Designing a minibinder for a MoaD/ThiS family protein

A phenylalanine on a loop offers its aromatic ring to any partner docking at this site on the target, a MoaD/ThiS family protein from Chloroflexota. The binder is an 87-residue protein with three helices. All structures and outcomes here are computed, and none is confirmed by experiment.

Target sequence: MPSFRIPTPLRPYTGSKAEIAVAGDTVGAALQDLTRQYPDLHKHLYAESGELRSFVNIFLDQENVRFLQGTATAVKESDQLRIVPSMAGGQEIFPRIHANHAKIKIELAEIREIGG

Starting binder: SEEEYQELLEDLYQDVVSLEELANGGRNGKYPVDEDLLNFIRLVIRDAYNIAKKIKKMKNYDKELLNKLMKMAFKAEKIYEELEAQQ

Here is the predicted structure of the unmutated complex.
Amino acid sequence: MPSFRIPTPLRPYTGSKAEIAVAGDTVGAALQDLTRQYPDLHKHLYAESGELRSFVNIFLDQENVRFLQGTATAVKESDQLRIVPSMAGGQEIFPRIHANHAKIKIELAEIREIGG
Amino acid sequence: SEEEYQELLEDLYQDVVSLEELANGGRNGKYPVDEDLLNFIRLVIRDAYNIAKKIKKMKNYDKELLNKLMKMAFKAEKIYEELEAQQ
């Protein structure tokens, strides 16, 4: 089964679970199953229009699905999806990908040097 | 453990980056400033402070790094307070 990785601010709504197994062969079907399992999560992900909130992004591996087929993007049984509060859209050089531990470590090291 | 500490740092960093994006996005008009945005920002602020509390309980944490991260969070929280006051 594919799975969703839940960001820490939203884990109170998934029983403190970081990873939730979901059914579905598209991102949209997987999201529907996620919010069916955890209904309190729905209002944090979806606007009244029924669309995902503009500051909520879904990543399939390292790719924001907005740059693929959106909620119609195909999902395989081995896939991990991530819910990510928006990256700085419109970054002209390199998008920041929160799922990449190596980039996070580099950015933390850079923060350490700023004060020096 | 050292692995737990590094995971907490990475989680905190992700919260700080998200908080900056959400708060600045509200202020610069990228996101409509409504109760949904404000509620989501509050969730991220609460989570960031909870993580900082966990880090402070650890025997050997980098105080300077934590202070820099929380200073960044505090700056973004002030932007959030401006947005909330305009509601």
């Amino acid at each position: 089964m594919p799975s969703f990785r839940i960001p820490t601010p939203l884990r109170p709504y998934t029983g403190s679970k970081a990873e939730i197994a979901v059914a579905g062969d598209t991102v949209g079907a997987a999201l529907q199953d996620l919010t069916r399992q955890y209904p309190d999560l729905h209002k944090h992900l979806y606007a009244e229009s029924g669309e995902l909130r503009s500051f909520v992004n879904i990543f399939l591996d390292q790719e924001n699905v907005r740059f693929l087929q959106g909620t119609a993007t195909a999902v395989k049984e081995s896939d991990q999806l991530r819910i990510v509060p928006s990256m700085a859209g419109g970054q002209e050089i390199f998008p920041r990908i929160h799922a990449n531990h190596a980039k996070i470590k580099i950015e933390l090291a850079e923060i350490r040097e700023i004060g020096g | 453990s050292e692995e737990e500490y590094q995971e907490l740092l990475e989680d905190l960093y992700q919260d700080v980056v998200s908080l900056e994006e959400l708060a600045n996005g509200g202020r610069n008009g990228k996101y409509p400033v409504d109760e949904d945005l404000l509620n989501f920002i509050r969730l991220v602020i609460r989570d960031a402070y909870n993580i900082a509390k966990k880090i402070k309980k650890m025997k050997n944490y980098d105080k300077e790094l934590l202070n820099k991260l929380m200073k960044m969070a505090f700056k973004a929280e002030k932007i959030y307070e401006e947005l909330e006051a305009q509601q």

Each step mutates the template, meaning the best design so far. Mutated residues always belong to the binder.

Step 1. Problem: D15, on helix 1, only grazes target T8 and P9. What does D15->Y do? Solution: By the model, the variant is far less likely to bind, and it is dropped. No reliable complex emerges, perhaps because the ring lacks room beside this target helix.

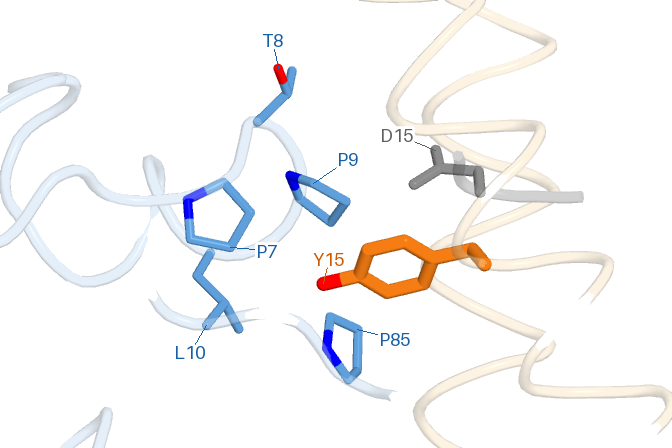
D15->Y near target P7, T8, P9, L10 and P85, with the old side chain gray, the new one orange and target residues blue. These views use one predicted model apiece and draw its polar contacts as dashes; some don't hold up in repeat predictions, and the text doesn't count them.

Step 2. Problem: D62, in a binder loop, forms a salt bridge with target R112. How does D62->W fare? Solution: Predicted binding becomes far less likely, so the template stays. The binder finds no convincing placement, and either the lost charge pair or the added bulk could be responsible.

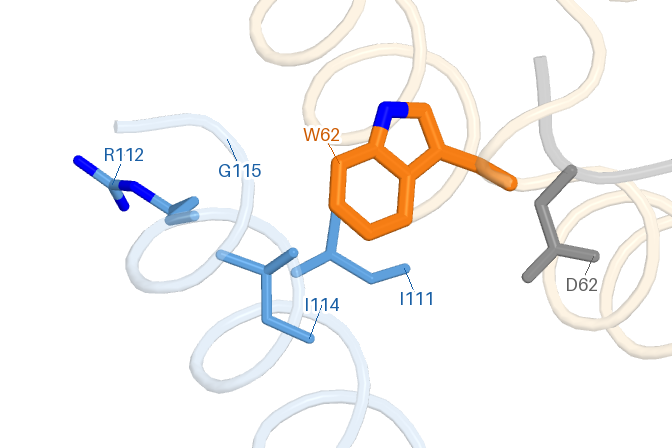
D62->W beside target I111, R112, I114 and G115.

Step 3. Problem: On helix 1, E7 has no lasting target contact, while D15 brushes target T8 and P9. What follows from E7->R + D15->F? Solution: The pair is far less likely to bind in the model and is discarded. Docking is again uncertain. Two failures with rings at position 15 suggest crowding, though R7 may contribute here.

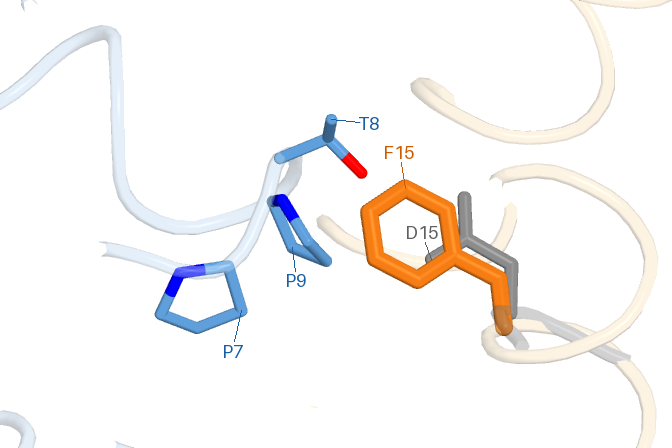
D15->F overlaid on the template's pose, near target P7, T8 and P9.

Step 4. Problem: F40, on helix 2, rests against target L10, F55 and P85, and L65, on helix 3, against target I111 and R112. What about F40->Q + L65->K? Solution: The model makes binding far less likely, and the template holds. There is no dependable pose to inspect. Turning two hydrophobic contacts polar plausibly costs packing, but their effects cannot be separated.

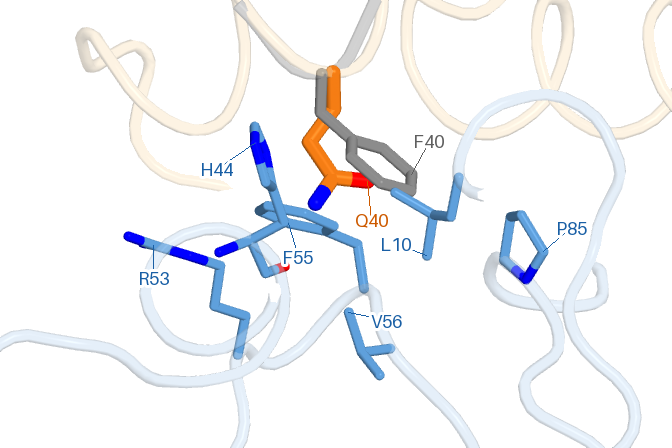
F40->Q overlaid on the template's pose, among target L10, H44, F55 and P85.

Step 5. Problem: On helix 2, D47 hydrogen-bonds to target T8 and lies against T8 and P9, while K57 has no regular partner. What does D47->S + K57->Q bring? Solution: This design is more likely to bind, by the model, and becomes the template. S47 keeps the hydrogen bond and the P9 contact, and Q57 stays unengaged. Binder D15 now hydrogen-bonds to target T8 and touches P9, while binder D11 forms a salt bridge with target R11. A smaller, neutral serine may let these acids settle in, although it is not tested alone.

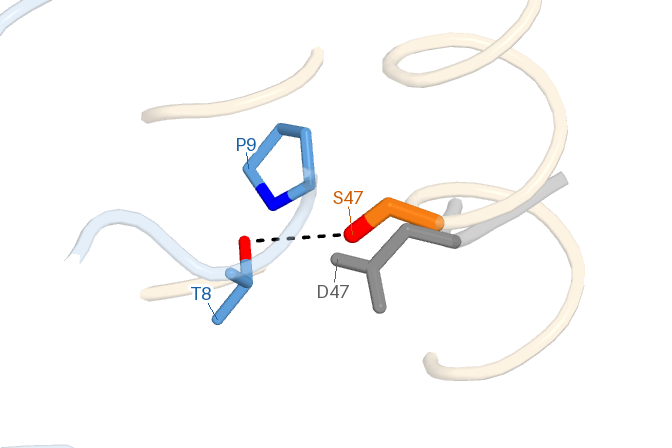
D47->S beside target T8 and P9.

Step 6. Problem: L65 leans on target I111 and R112. What happens with L65->D? Solution: Modelled binding is more likely, and the mutation is carried forward. The binder shifts, with D65 touching target L108 and forming a salt bridge with K105. That charge pairing may explain the gain, though contacts along binder helix 1 also rearrange.

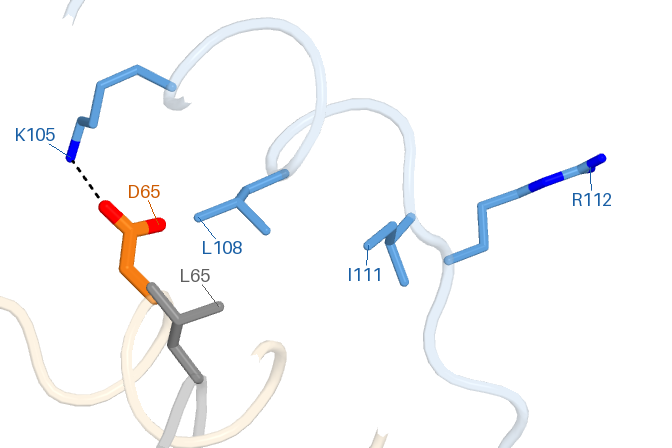
L65->D with target K105, L108, I111 and R112.

Step 7. Problem: On helix 1, E10 touches target N100, H101 and I104 and hydrogen-bonds to the H101 backbone, while D11 touches target T8 and pairs with R11. How does E10->L + D11->L compare? Solution: It is predicted less likely to bind and is set aside. The binder docks differently, with L11 against target R66 and F67 and L10 unengaged. The acids probably help set the orientation through polar bonds that leucine cannot make.

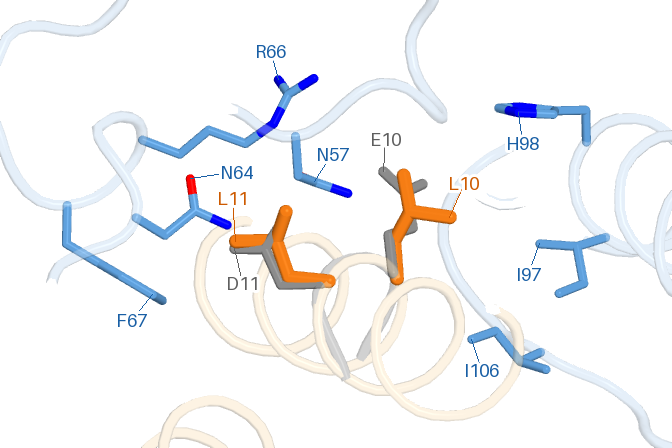
E10->L + D11->L near target N57, N64, R66, F67 and I97, with the old binder overlaid on the new pose.

Step 8. Problem: L22, on helix 1, contacts target S86 and M87, and S47 meets target T8 and P9. What comes of L22->Y + S47->Y? Solution: Binding is far less likely according to the model, so neither is kept. No trustworthy pose results. Tyrosine may overfill the space at position 47, but position 22 could also be at fault.

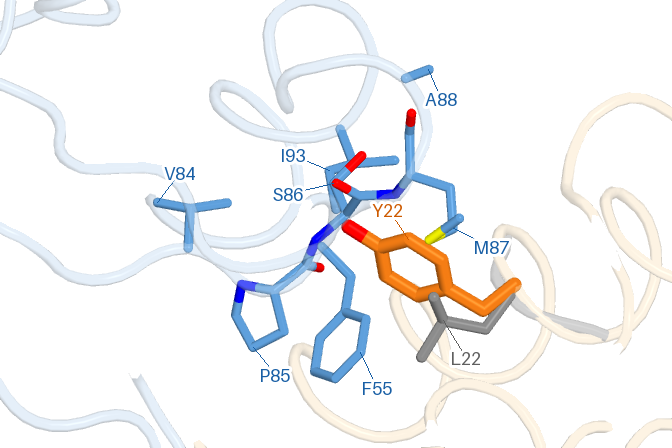
L22->Y overlaid on the template's pose, near target F55, P85, S86 and M87.

Step 9. Problem: L37, on helix 2, sits against target M87. What is the effect of L37->Y? Solution: The variant is computed to be less likely to bind, and leucine stays. Y37 hardly reaches M87, binder F40 loses target L10, and binder E21 loses its hydrogen bond to target S86. The larger ring seems to disturb the surrounding fit.

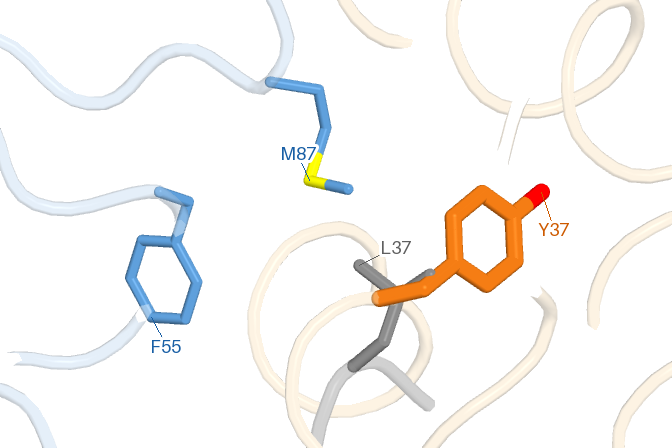
L37->Y beside target F55 and M87.

Step 10. Problem: S47 hydrogen-bonds to target T8 and touches P9, while M72, on helix 3, skims target R96, L108 and I111. Where does S47->G + M72->I lead? Solution: To a design far less likely to bind, by the model, leaving the template in place. G47 merely brushes T8, as I72 does I111. Binder Y13 loses a hydrogen bond to target R96, though binder D11 gains a salt bridge to target R5. Losing the serine hydroxyl is a plausible cause, but it is not isolated.

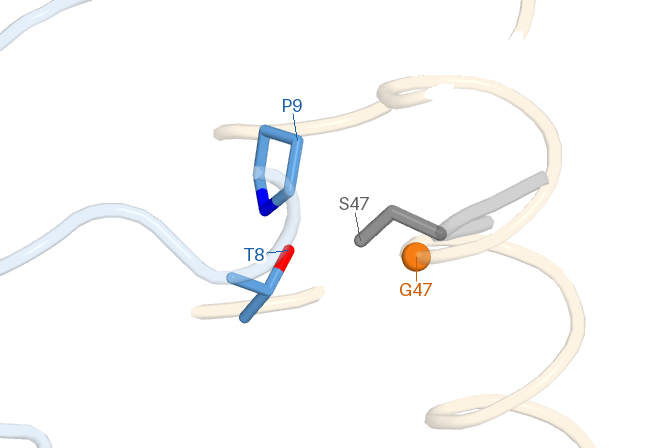
S47->G beside target T8 and P9.

Step 11. Problem: E21, on helix 1, touches target I93 and hydrogen-bonds to S86 and the backbone of M87 and A88, whereas binder M72 makes only glancing contacts. What does E21->G + M72->R do? Solution: The model finds it more likely to bind, making it the new template. G21 scarcely meets the target, and R72 has no steady partner. As the pose shifts, binder V17, S18 and L22 settle on target M87, P85 and F55 respectively, while binder E10 and Y13 lose hydrogen bonds. Removing the long glutamate may let helix 1 lie closer, though the two mutations are tested only together.

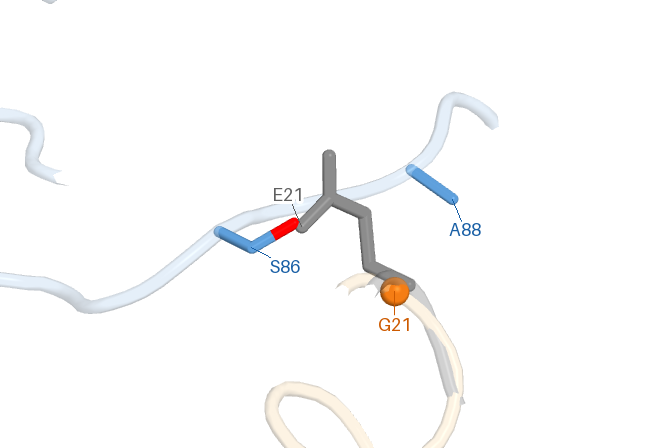
E21->G near target S86 and A88, with the old binder overlaid on the new pose.

Step 12. Problem: D65 now has no stable target contact. What does the reversal D65->L yield? Solution: It is about as likely to bind in the model, so D65 remains. The pose moves, but leucine also finds no partner, suggesting that this position matters only when it meets the target.

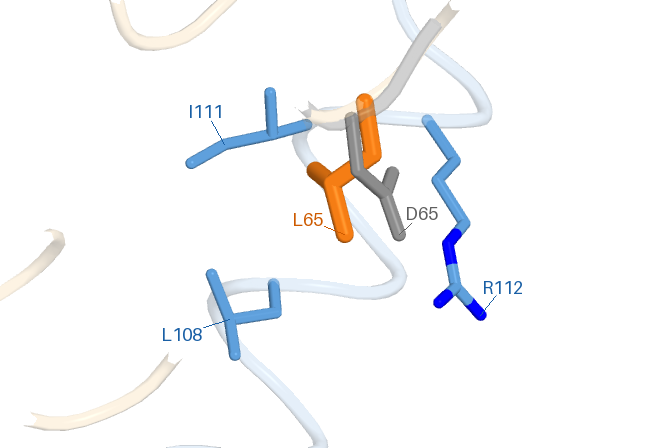
D65->L with target L108, I111 and R112, the old binder overlaid on the new pose.

Step 13. Problem: D36, on helix 2, forms a salt bridge with target R53. How does D36->G fare? Solution: Binding becomes more likely, by the model, and G36 joins the template. Glycine just grazes target R53 and F55, so the contacts do not explain the gain.

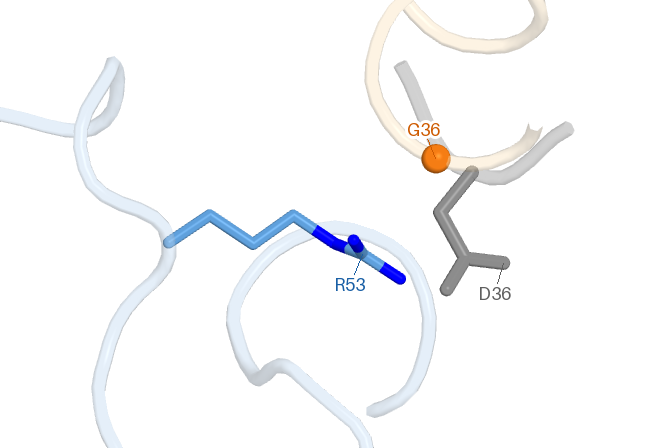
D36->G beside target R53.

Step 14. Problem: N39, on helix 2, hydrogen-bonds to target H44, and E77, on helix 3, has no partner. What about N39->Q + E77->K? Solution: The predicted chance of binding is much the same, and the template stays. In a shifted pose, Q39 rests against H44, K77 is unengaged, and binder D11 loses its bridge to target R11. Packing may stand in for the hydrogen bond.

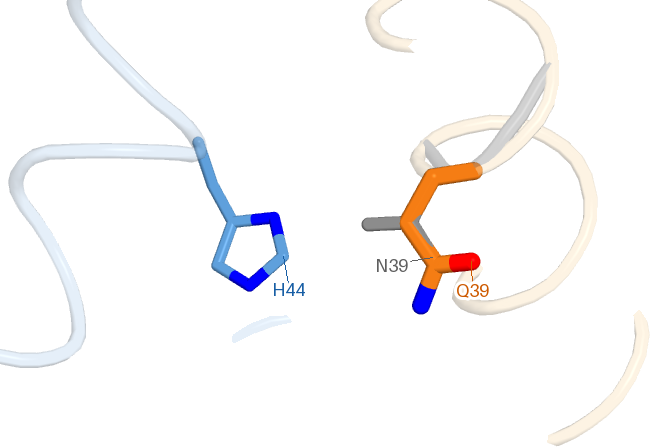
N39->Q beside target H44, with the old binder overlaid on the new pose.

Step 15. Problem: E64, on helix 3, lightly brushes target K105. What does E64->K change? Solution: The model rates it about equally likely to bind, and it is not adopted. K64 makes no lasting contact, and binder D11 again loses its bridge to target R11. Position 64 seems too peripheral for charge to matter much.

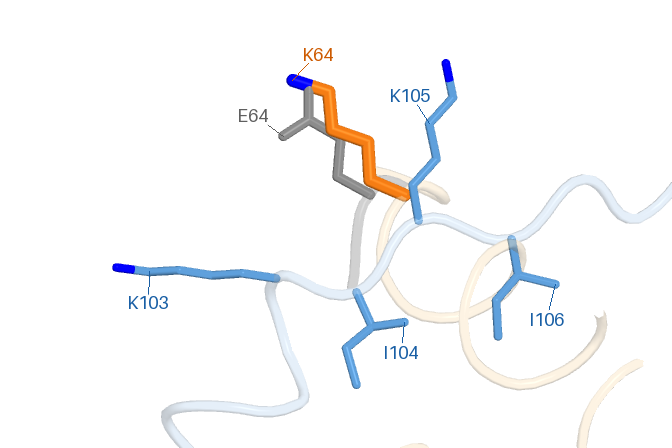
E64->K near target K103, I104, K105 and I106.

Step 16. Problem: L43, on helix 2, nestles against target Y13 and H44, while K68, on helix 3, now lacks a partner. What results from L43->R + K68->Q? Solution: This variant is less likely to bind, by the model, and is dropped. R43 keeps both neighbors and Q68 reaches target R112. The shifted pose adds contacts along helix 1 but breaks the bridge to target R11. Leucine may suit the two rings better than charged arginine, although the contacts leave the cause open.

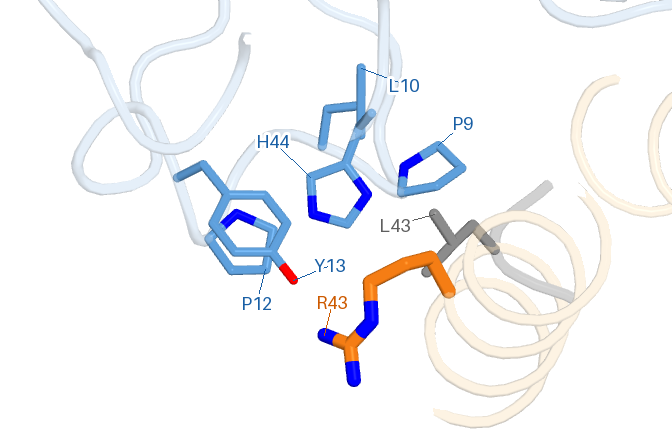
L43->R among target P9, L10, P12, Y13 and H44.

Step 17. Problem: Neither D34, in a loop, nor K56, on helix 2, steadily touches the target. How does D34->K + K56->R compare? Solution: Modelled binding is about as likely as before, so the template stands. Both positions remain unengaged, which probably explains the tolerance, even though the pose shifts and the bridge to target R11 disappears.

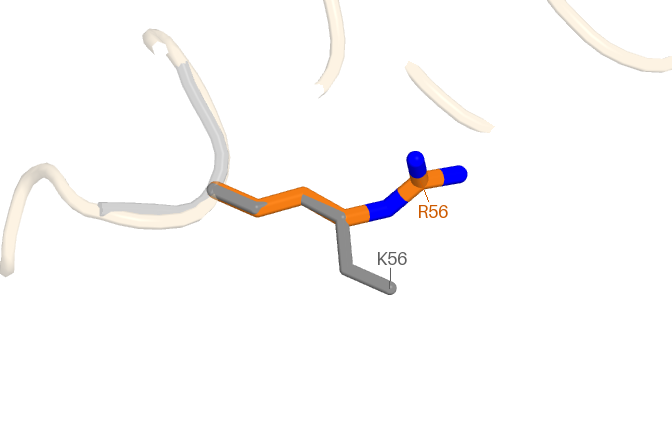
K56->R, with the old binder overlaid on the new pose and no target residue near enough to draw.

The best design is the template from step 13, predicted to be far more likely to bind than the start. It carries E21->G + D36->G + D47->S + K57->Q + L65->D + M72->R.

Final binder: SEEEYQELLEDLYQDVVSLEGLANGGRNGKYPVDEGLLNFIRLVIRSAYNIAKKIKQMKNYDKEDLNKLMKRAFKAEKIYEELEAQQ

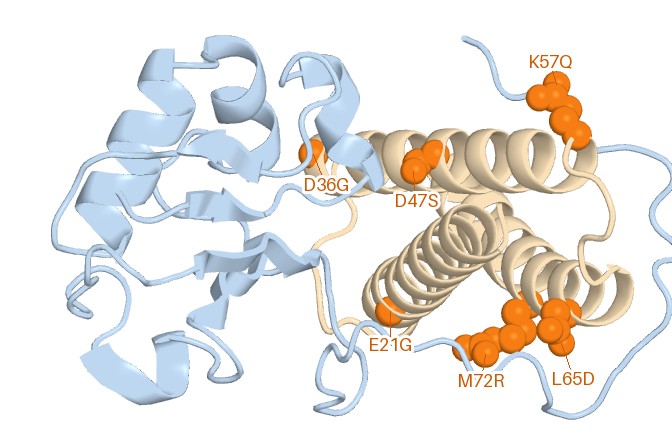
The final complex, with the target pale blue, the binder pale orange and side chains that differ from the start as orange spheres.

The predictions favor a hydrophobic center on binder helix 2: aromatic F40 against target L10, H44, F55 and P85, flanked by aliphatic L37 on target F55, L43 on target Y13 and H44, and V44 on target P9. Binder V17, S18, L22 and Y31 extend this surface over target F55 and the P85 to M87 loop. Target T8 is best served by short hydrogen-bonding partners at binder positions 15 and 47. Acids at binder 10 and 11 are preferred to a pair of leucines, although the bridge to target R11 appears dispensable. Glycine is favored at 36 and, alongside R72, at 21.

The predictions disfavor tyrosine at binder 15 or 37 and, in the starting pose, tryptophan at 62. Paired mutations also warn, less conclusively, against phenylalanine at 15, tyrosine at 22, glutamine at 40, arginine at 43, and tyrosine or glycine at 47. Charge reversals away from the interface make little predicted difference.